Scientist: How does the starting antibody Fv sit on its target, a Levilactobacillus protein of the polyketide cyclase/dehydrase and lipid transport family?

Target: MHQLLLTPERLSQWNPGIGTLTVRPNGWVITRSAPALNRYEILTVTATTRQVVYHSTEGRLTYLLRFDLTPQGGQTRVTEDLMLTRPVGRTLPLTLLAVNAKPAFQANLQRLAALLTKTVQ

Starting design: VH: DVQLQESGPSLVKPSQTLSLTCSVTGDSFTPVYWSWIRKFPGNRLEYMGFVRLYGIPYYNPSLKSRISITRDTSKNQYYLDLNSVTTEDTATYYCANLATGYWGQGTLVTVSA VL: DIVLTQSPATLSVTPGNSVSLSCRASQSVDRMLHWYQQKSHESPRLLIKYASTLESGIPSRFSGSGSGTDFTLSINSVETEDFGMYFCQQEESLHATFGGGTKLEIK

Predicted complex (target, then binder):
């Protein structure tokens, strides 16, 4: 889990909406096909031993996505928190953007969980 | 606070290998990737490459036959090896995490006989 | 390699006045252009990322503009702490490159 989250090059394995993912010296450039709230974004990553935080900037939606990893009896509990950090514009409030964004992030988390149980060794 | 510190010899003879260590200290920060950058006399900066926690390191093509960037996560240390140095490799060497903007204070390495 | 040409090489300014520093790329780097400050005996400090995004903790008198090949760092009302070297850096390719720098000095 922790290693997979720290390897953004593998995002397409659990994020099917990614069109391109390109490594850069300061992070990763992600593009997506329409429809998508962020058709372009810059991803950077920070981490502790128990947390991984994705920082998305330079897209319409700026956000932090924090994964908390808790060991539980040989398994890992993963908790995902989404925080929208900047307004997309003045036409939509952040609460409405969160309603539209949360199902996509939850679906990706479910795919991540499925990927890991399929490959559990 | 996160602190980065480069260490290693300040003088290296031509044809030898320059070896530097970047030590990361501070709270439970786990670096995702680390870069090595050098500054030549005359203020020219050169990006040398990076290593990630997981994955193949990236090297500047002009250096790739001579450079190795490795890590030991249990020690929170990142290593630069530059083989077959010449006087043209005299520079101040920095380790950095470019995503967070943290840079070490730099270490001057002089290559001379 | 993508060459970044900074001008002027040296810029003398009286504190309180405003200045603009230029960075030109040999080919388009889109918005993948960053600005750093390096004072004497210090490590580089990130000021502006992706052409125009101000880094957290950097004073609002700094701003960046441009895209493609022409980029500008602006400092509104220069303060004495702003003197030093300024570098642009591109990350459009994995072969990141830096400009030659502009020295900002007191007039």
């Amino acid at each position: 889990m922790h290693q997979l989250l720290l390897t953004p090059e593998r995002l397409s394995q659990w994020n099917p909406g990614i069109g391109t993912l390109t490594v850069r010296p300061n992070g990763w450039v992600i593009t997506r096909s329409a429809p998508a709230l962020n058709r372009y974004e810059i991803l950077t990553v920070t981490a502790t031993t128990r947390q991984v935080v994705y920082h998305s900037t330079e897209g319409r939606l700026t956000y932090l996505l924090r994964f908390d990893l808790t060991p539980q009896g040989g398994q890992t509990r993963v908790t995902e928190d989404l925080m929208l950090t900047r307004p997309v514009g003045r036409t939509l409030p952040l609460t409405l953007l969160a309603v539209n964004a949360k199902p996509a992030f939850q679906a990706n988390l479910q795919r991540l969980a499925a990927l890991l149980t399929k490959t559990v060794q | 606070d996160v602190q980065l510190q480069e260490s290693g010899p300040s003088l290296v003879k031509p044809s030898q290998t320059l070896s530097l260590t970047c030590s990361v200290t501070g709270d439970s920060f786990t670096p995702v990737y680390w870069s090595w950058i050098r500054k030549f006399p005359g203020n020219r900066l050169e990006y040398m490459g990076f290593v990630r926690l997981y994955g193949i390191p990236y090297y500047n093509p002009s250096l790739k036959s001579r450079i190795s960037i490795t890590r030991d996560t249990s020690k929170n240390q990142y290593y630069l090896d530059l083989n077959s140095v010449t006087t043209e490799d005299t520079a101040t060497y920095y380790c950095a995490n470019l995503a967070t903007g943290y840079w070490g204070q730099g270490t001057l390495v002089t290559v001379s006989a | 390699d993508i060459v970044l040409t900074q001008s002027p090489a040296t810029l003398s300014v009286t504190p309180g006045n405003s200045v603009s520093l230029s960075c030109r790329a040999s080919q388009s780097v889109d918005r993948m252009l960053h600005w750093y400050q390096q004072k004497s005996h210090e490590s580089p400090r990130l000021l502006i990322k992706y052409a125009s995004t101000l880094e957290s903790g950097i004073p609002s008198r700094f701003s960046g503009s441009g895209s493609g090949t022409d980029f500008t760092l602006s400092i509104n009302s220069v303060e004495t702490e702003d003197f030093g070297m300024y570098f642009c850096q591109q990350e459009e390719s994995l072969h990141a490159t830096f400009g030659g720098g502009t020295k900002l000095e007191i007039k």

Colleague: Numbering each chain sequentially, both chains surround the target's Arg24–Gly27 loop. The heavy chain also reaches the target's Val45–Ala47 strand and helical Leu6 and Glu9, while the light chain covers its Tyr40, Ile42 and Glu58. All structures and binding outcomes here are computed, not measured.

Scientist: What about replacing heavy-chain serine 28 to proline and tyrosine 54 to asparagine? The serine grazes target Ala47 and Thr48; the tyrosine rests on target Gln3 and Leu6.

Colleague: Predicted affinity is about the same, so the start remains the incumbent. Proline is equally peripheral, and asparagine only brushes target Gln3 and Thr7, suggesting the ring is dispensable.

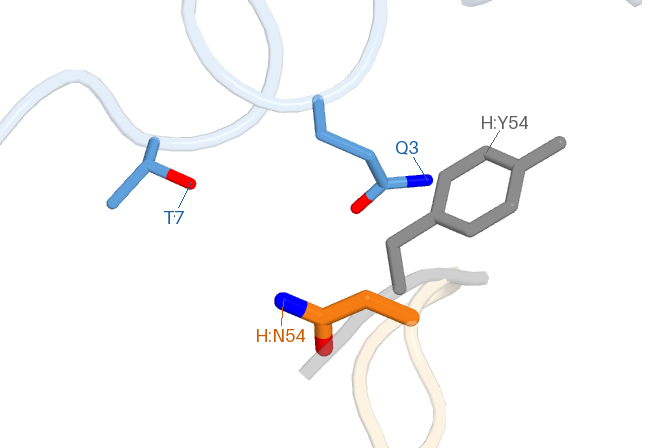
Heavy-chain tyrosine 54 to asparagine near target Gln3 and Thr7, with the old binder overlaid on the new pose: old side chain gray, new orange, target blue. Dashes in these pictures mark polar contacts in a single prediction; the description keeps to bonds found in a majority of the models.

Scientist: And heavy-chain phenylalanine 29 to valine with alanine 99 to glutamine? The phenylalanine skims target Ala47, and the alanine meets target Thr44.

Colleague: The incumbent stays, with predicted affinity little changed. Valine hardly engages, while glutamine adds target Asn26, Gly27 and Trp28. Losses elsewhere, including light-chain Glu91's hydrogen bond to target Asn26, may offset that.

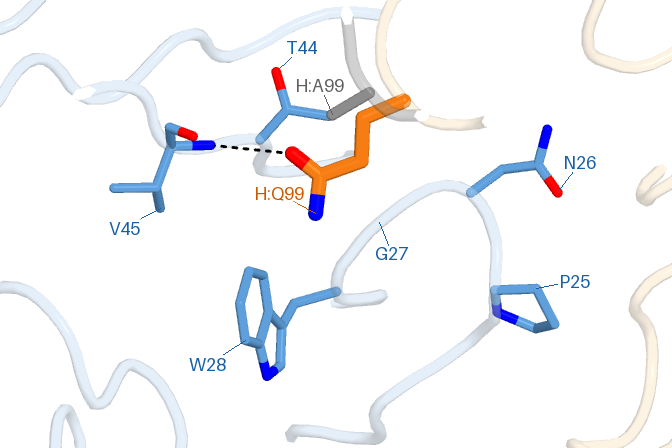
Heavy-chain alanine 99 to glutamine beside target Asn26, Gly27, Trp28 and Thr44.

Scientist: Light-chain Ser93 scarcely reaches target Pro25. What does serine 93 to threonine do?

Colleague: It leaves predicted affinity level and is not kept. Threonine is just as marginal, so its extra methyl probably has nothing to fill.

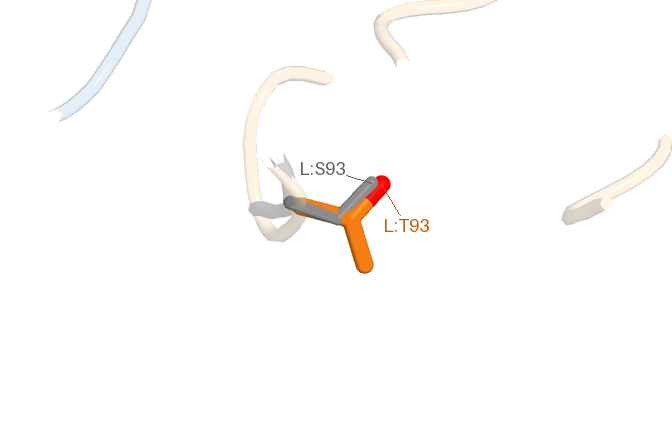
Light-chain serine 93 to threonine, with no target residue close enough to draw.

Scientist: Heavy-chain Tyr33 lies along target Pro25 through Trp28, hydrogen-bonding to the Asn26 and Gly27 backbone. What about tyrosine 33 to glycine?

Colleague: Predicted affinity holds roughly steady, and the incumbent stands. Glycine makes no lasting contact, so the contacts don't explain this tolerance.

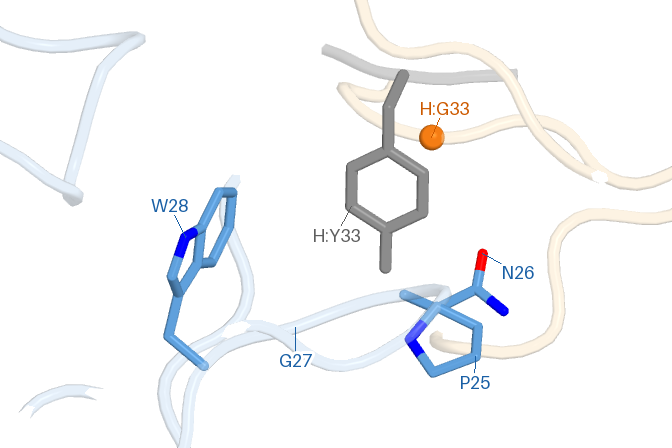
Heavy-chain tyrosine 33 to glycine beside target Pro25 through Trp28.

Scientist: Next is light-chain glutamate 91 to aspartate. The glutamate sits against target Pro25 and Asn26, hydrogen-bonds to Asn26, and bonds through its backbone to target Arg24.

Colleague: Predicted affinity is higher, making this the incumbent. Aspartate keeps the packing and the Arg24 bond, and now bonds to the backbone of target Asn26. Light-chain His34, Tyr50 and Gln89 also gain contacts with that asparagine, so the shorter side chain may let the loop settle among them.

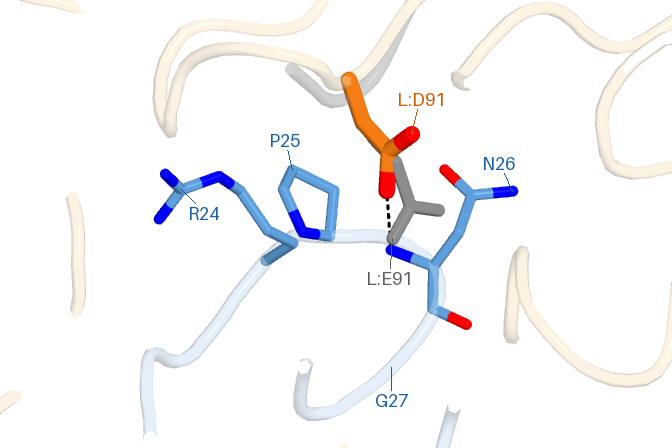
Light-chain glutamate 91 to aspartate beside target Arg24 through Gly27.

Scientist: Then light-chain aspartate 91 to leucine, with heavy-chain tyrosine 33 to phenylalanine? Besides the aspartate's contacts, the tyrosine now touches target Trp28 and bonds to the Pro25 and Gly27 backbone.

Colleague: This mutant has higher predicted affinity, and both replacements carry forward. Phenylalanine spreads across target Val23 and Pro25 through Trp28. Leucine leans on target Asn26, which gains a hydrogen bond from light-chain Tyr50. Nonpolar groups may cover this loop with less cost in shedding water, though neither replacement is isolated.

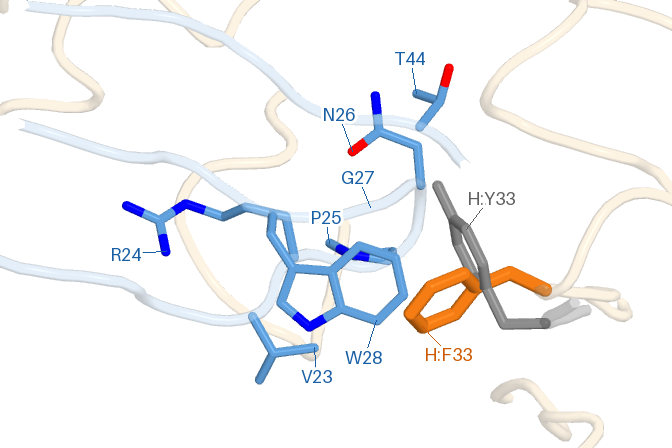
Heavy-chain tyrosine 33 to phenylalanine beside target Val23 through Trp28.

Scientist: Heavy-chain Phe29 now nestles against target Thr46, Ala47, Thr48, Gln51 and Val53. What about phenylalanine 29 to leucine, plus light-chain leucine 91 to asparagine at target Asn26?

Colleague: Predicted affinity is lower, so neither is kept. The new leucine misses target Gln51. The asparagine meets target Pro25 and hydrogen-bonds to Asn26, but that apparently doesn't repay the lost nonpolar bulk. Either replacement could be responsible.

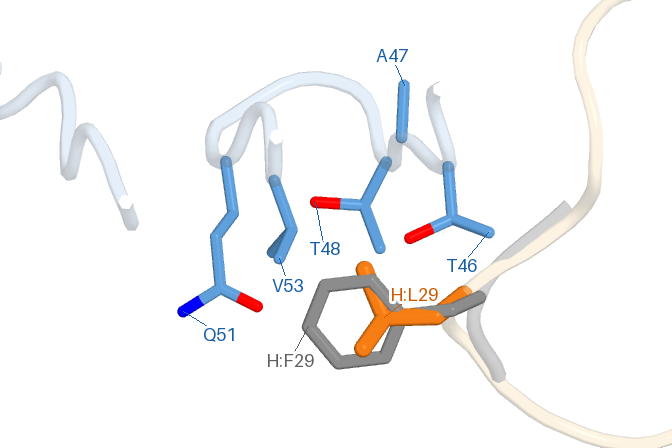
Heavy-chain phenylalanine 29 to leucine near target Thr46 through Thr48, Gln51 and Val53.

Scientist: Take heavy-chain tyrosine 54 to threonine and light-chain arginine 31 to methionine. The tyrosine contacts target Gln3 and Leu6, the arginine target Tyr40.

Colleague: The pair gives higher predicted affinity and becomes the incumbent. Methionine spans target Tyr40 and Glu58. Threonine keeps target Leu6, whose backbone gains a hydrogen bond from heavy-chain Arg52. Perhaps a compact neighbor lets that arginine approach the helix.

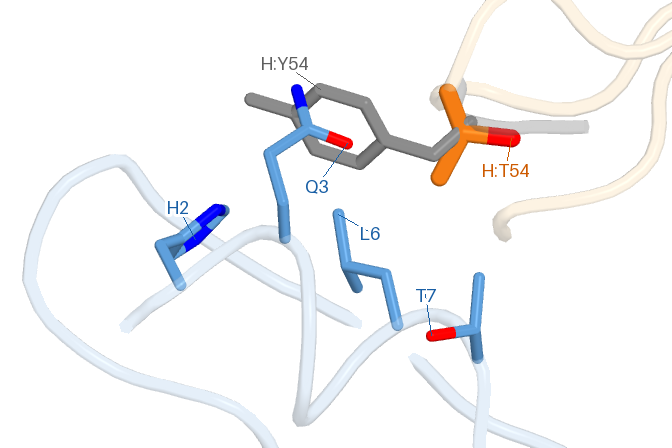
Heavy-chain tyrosine 54 to threonine near target Gln3, Leu6 and Thr7.

Scientist: How about heavy-chain valine 32 to lysine and light-chain leucine 91 to valine? Heavy-chain Val32 touches target Trp28 and Val45, pairing backbones with the latter; the leucine covers target Pro25 and Asn26.

Colleague: Predicted affinity is much lower, and the mutant is dropped. Its placement is too uncertain to read contacts from. A charge in that nonpolar patch could be costly, but the shorter light-chain side chain might also contribute.

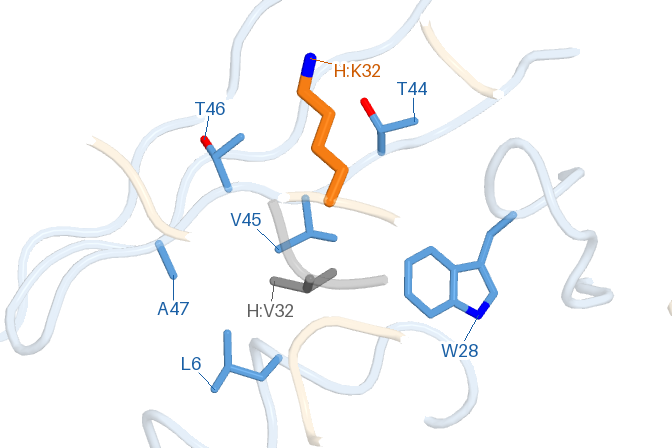
Heavy-chain valine 32 to lysine near target Trp28 and Val45.

Scientist: What does the reversal, light-chain methionine 31 to arginine, do to a position touching target Tyr40 and Glu58?

Colleague: There is no clear change in predicted affinity, so methionine stays. Arginine retains only target Tyr40. This points to heavy-chain Thr54 as the main source of the earlier pair's gain.

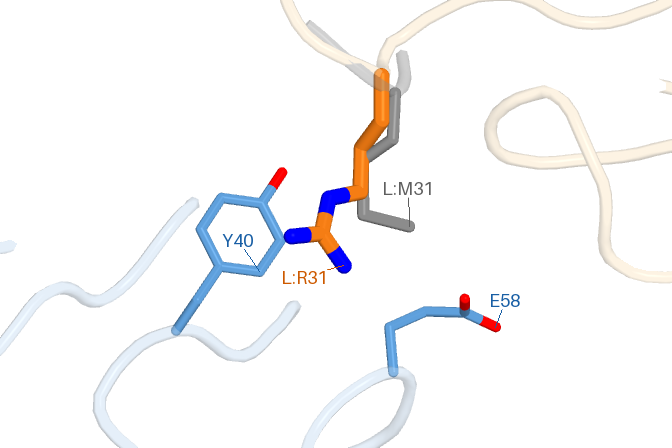
Light-chain methionine 31 to arginine near target Tyr40 and Glu58.

Scientist: And heavy-chain phenylalanine 33 to proline, where the ring covers target Val23 and Pro25 through Trp28?

Colleague: The incumbent remains, as predicted affinity is far lower. Proline reaches only target Pro25, and hydrogen bonds to target Leu6 and Glu58 vanish elsewhere. Since glycine is tolerated in the starting design, proline's backbone constraint may matter beyond the missing ring.

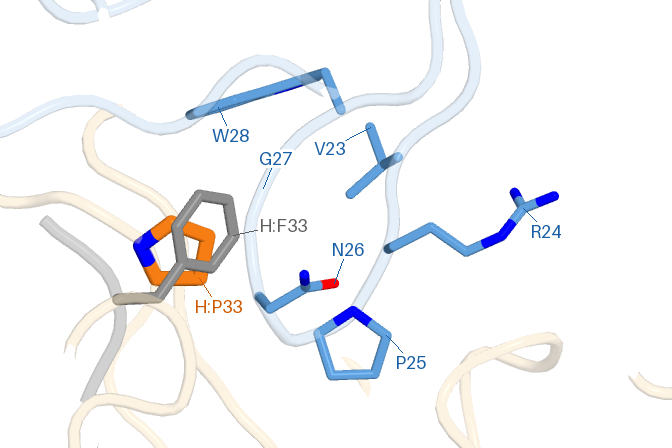
Heavy-chain phenylalanine 33 to proline beside target Val23 through Trp28.

Scientist: Consider heavy-chain serine 35 to leucine and alanine 99 to tyrosine. The serine brushes target Pro25; the alanine contacts target Asn26 and Thr44.

Colleague: Much lower predicted affinity rules this mutant out. Leucine stays marginal, while tyrosine meets target Thr44 and hydrogen-bonds to His55. Light-chain contacts with target Tyr40 and Glu58 are lost, so added bulk at either site may displace the binder.

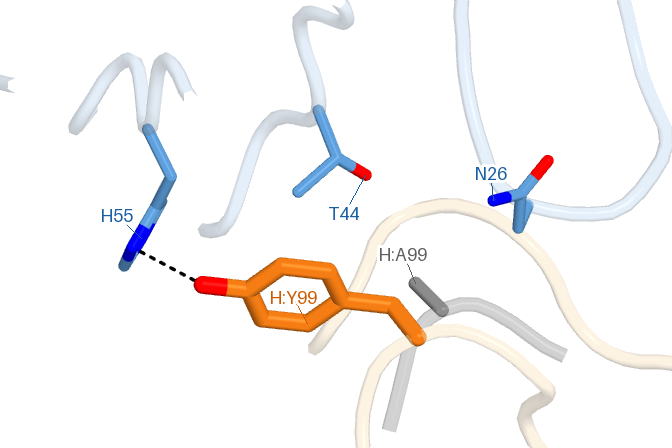
Heavy-chain alanine 99 to tyrosine near target Asn26, Thr44 and His55.

Scientist: What of heavy-chain threonine 54 to arginine, at target Leu6, with light-chain leucine 94 to serine, at target Val23 and Arg24?

Colleague: Predicted affinity is far lower here, and neither carries forward. Arginine keeps target Leu6 and hydrogen-bonds to Gln3 and Thr7, but serine only grazes target Val23 and Pro25. Lost nonpolar cover, or a bulky charge beside heavy-chain Arg52, could outweigh those bonds.

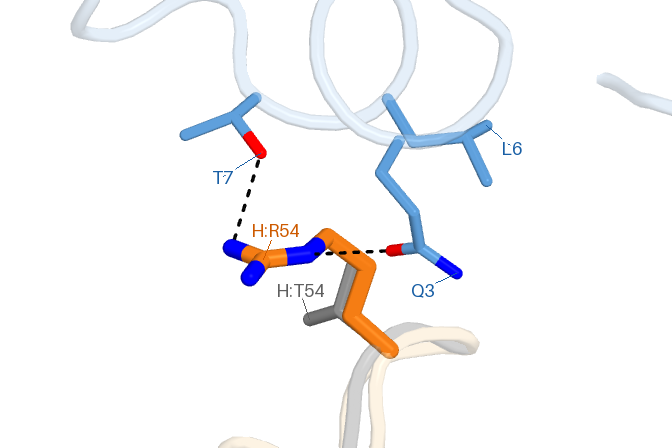
Heavy-chain threonine 54 to arginine near target Gln3, Leu6 and Thr7.

Scientist: And heavy-chain arginine 52 to lysine with light-chain tyrosine 50 to arginine? Heavy-chain Arg52 salt-bridges target Glu9 and bonds to the Leu6 backbone. The tyrosine hydrogen-bonds to target Asn26 and lies against Ile42 and Glu58.

Colleague: The incumbent holds, because this mutant's predicted affinity is lower. Lysine retains only the Glu9 bridge. The new arginine salt-bridges target Glu58 but abandons Asn26 and Ile42. Charge pairing alone seems a poor substitute for the original contacts, though the two effects can't be separated.

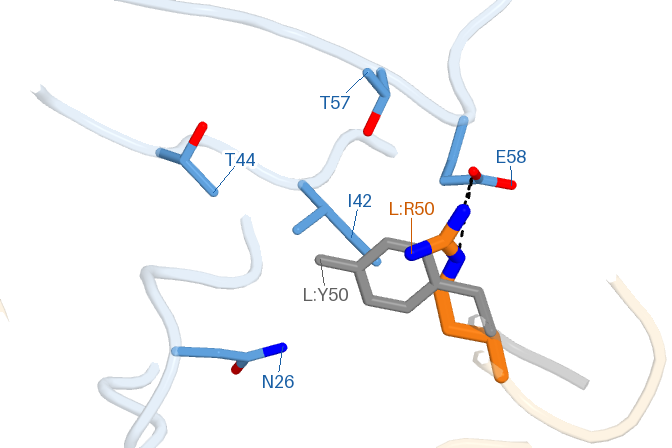
Light-chain tyrosine 50 to arginine near target Asn26, Ile42 and Glu58.

Scientist: Which design is best overall?

Colleague: The one with heavy-chain Phe33 and Thr54 and light-chain Met31 and Leu91. Its predicted affinity is much higher than the start's, and its interface is confidently modelled.

Final design: VH: DVQLQESGPSLVKPSQTLSLTCSVTGDSFTPVFWSWIRKFPGNRLEYMGFVRLTGIPYYNPSLKSRISITRDTSKNQYYLDLNSVTTEDTATYYCANLATGYWGQGTLVTVSA VL: DIVLTQSPATLSVTPGNSVSLSCRASQSVDMMLHWYQQKSHESPRLLIKYASTLESGIPSRFSGSGSGTDFTLSINSVETEDFGMYFCQQLESLHATFGGGTKLEIK

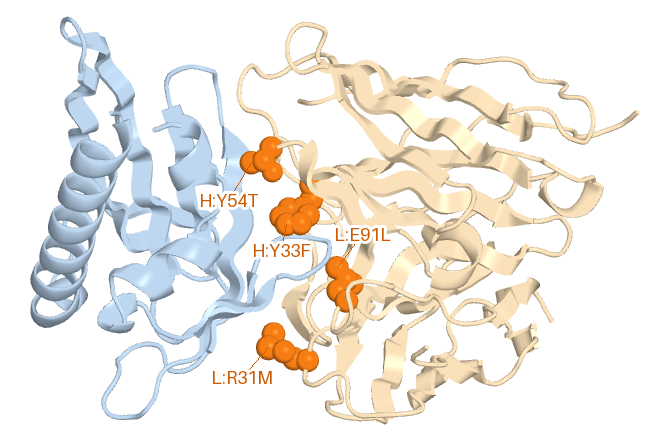
The final complex, target pale blue and binder pale orange, with side chains differing from the start as orange spheres.

Scientist: So what does this target want?

Colleague: The predictions favor nonpolar cover around its Val23–Trp28 stretch, from heavy-chain Phe33 and light-chain Leu91 and Leu94, with light-chain Tyr50 hydrogen-bonding to target Asn26. Along the target's Val45–Ala47 strand, they favor aromatic heavy-chain Phe29, nonpolar Val32 and backbone pairing. At the target's helix, they favor heavy-chain Arg52 reaching Glu9 and Leu6, beside a compact Thr54. Light-chain positions 31 and 93 tolerate the alternatives tried.

The clearest thing to avoid is proline at heavy-chain 33. Paired replacements also caution against charge at heavy-chain 32 or 54, bulk at heavy-chain 35 and 99 together, and giving up packing for a new hydrogen bond or salt bridge.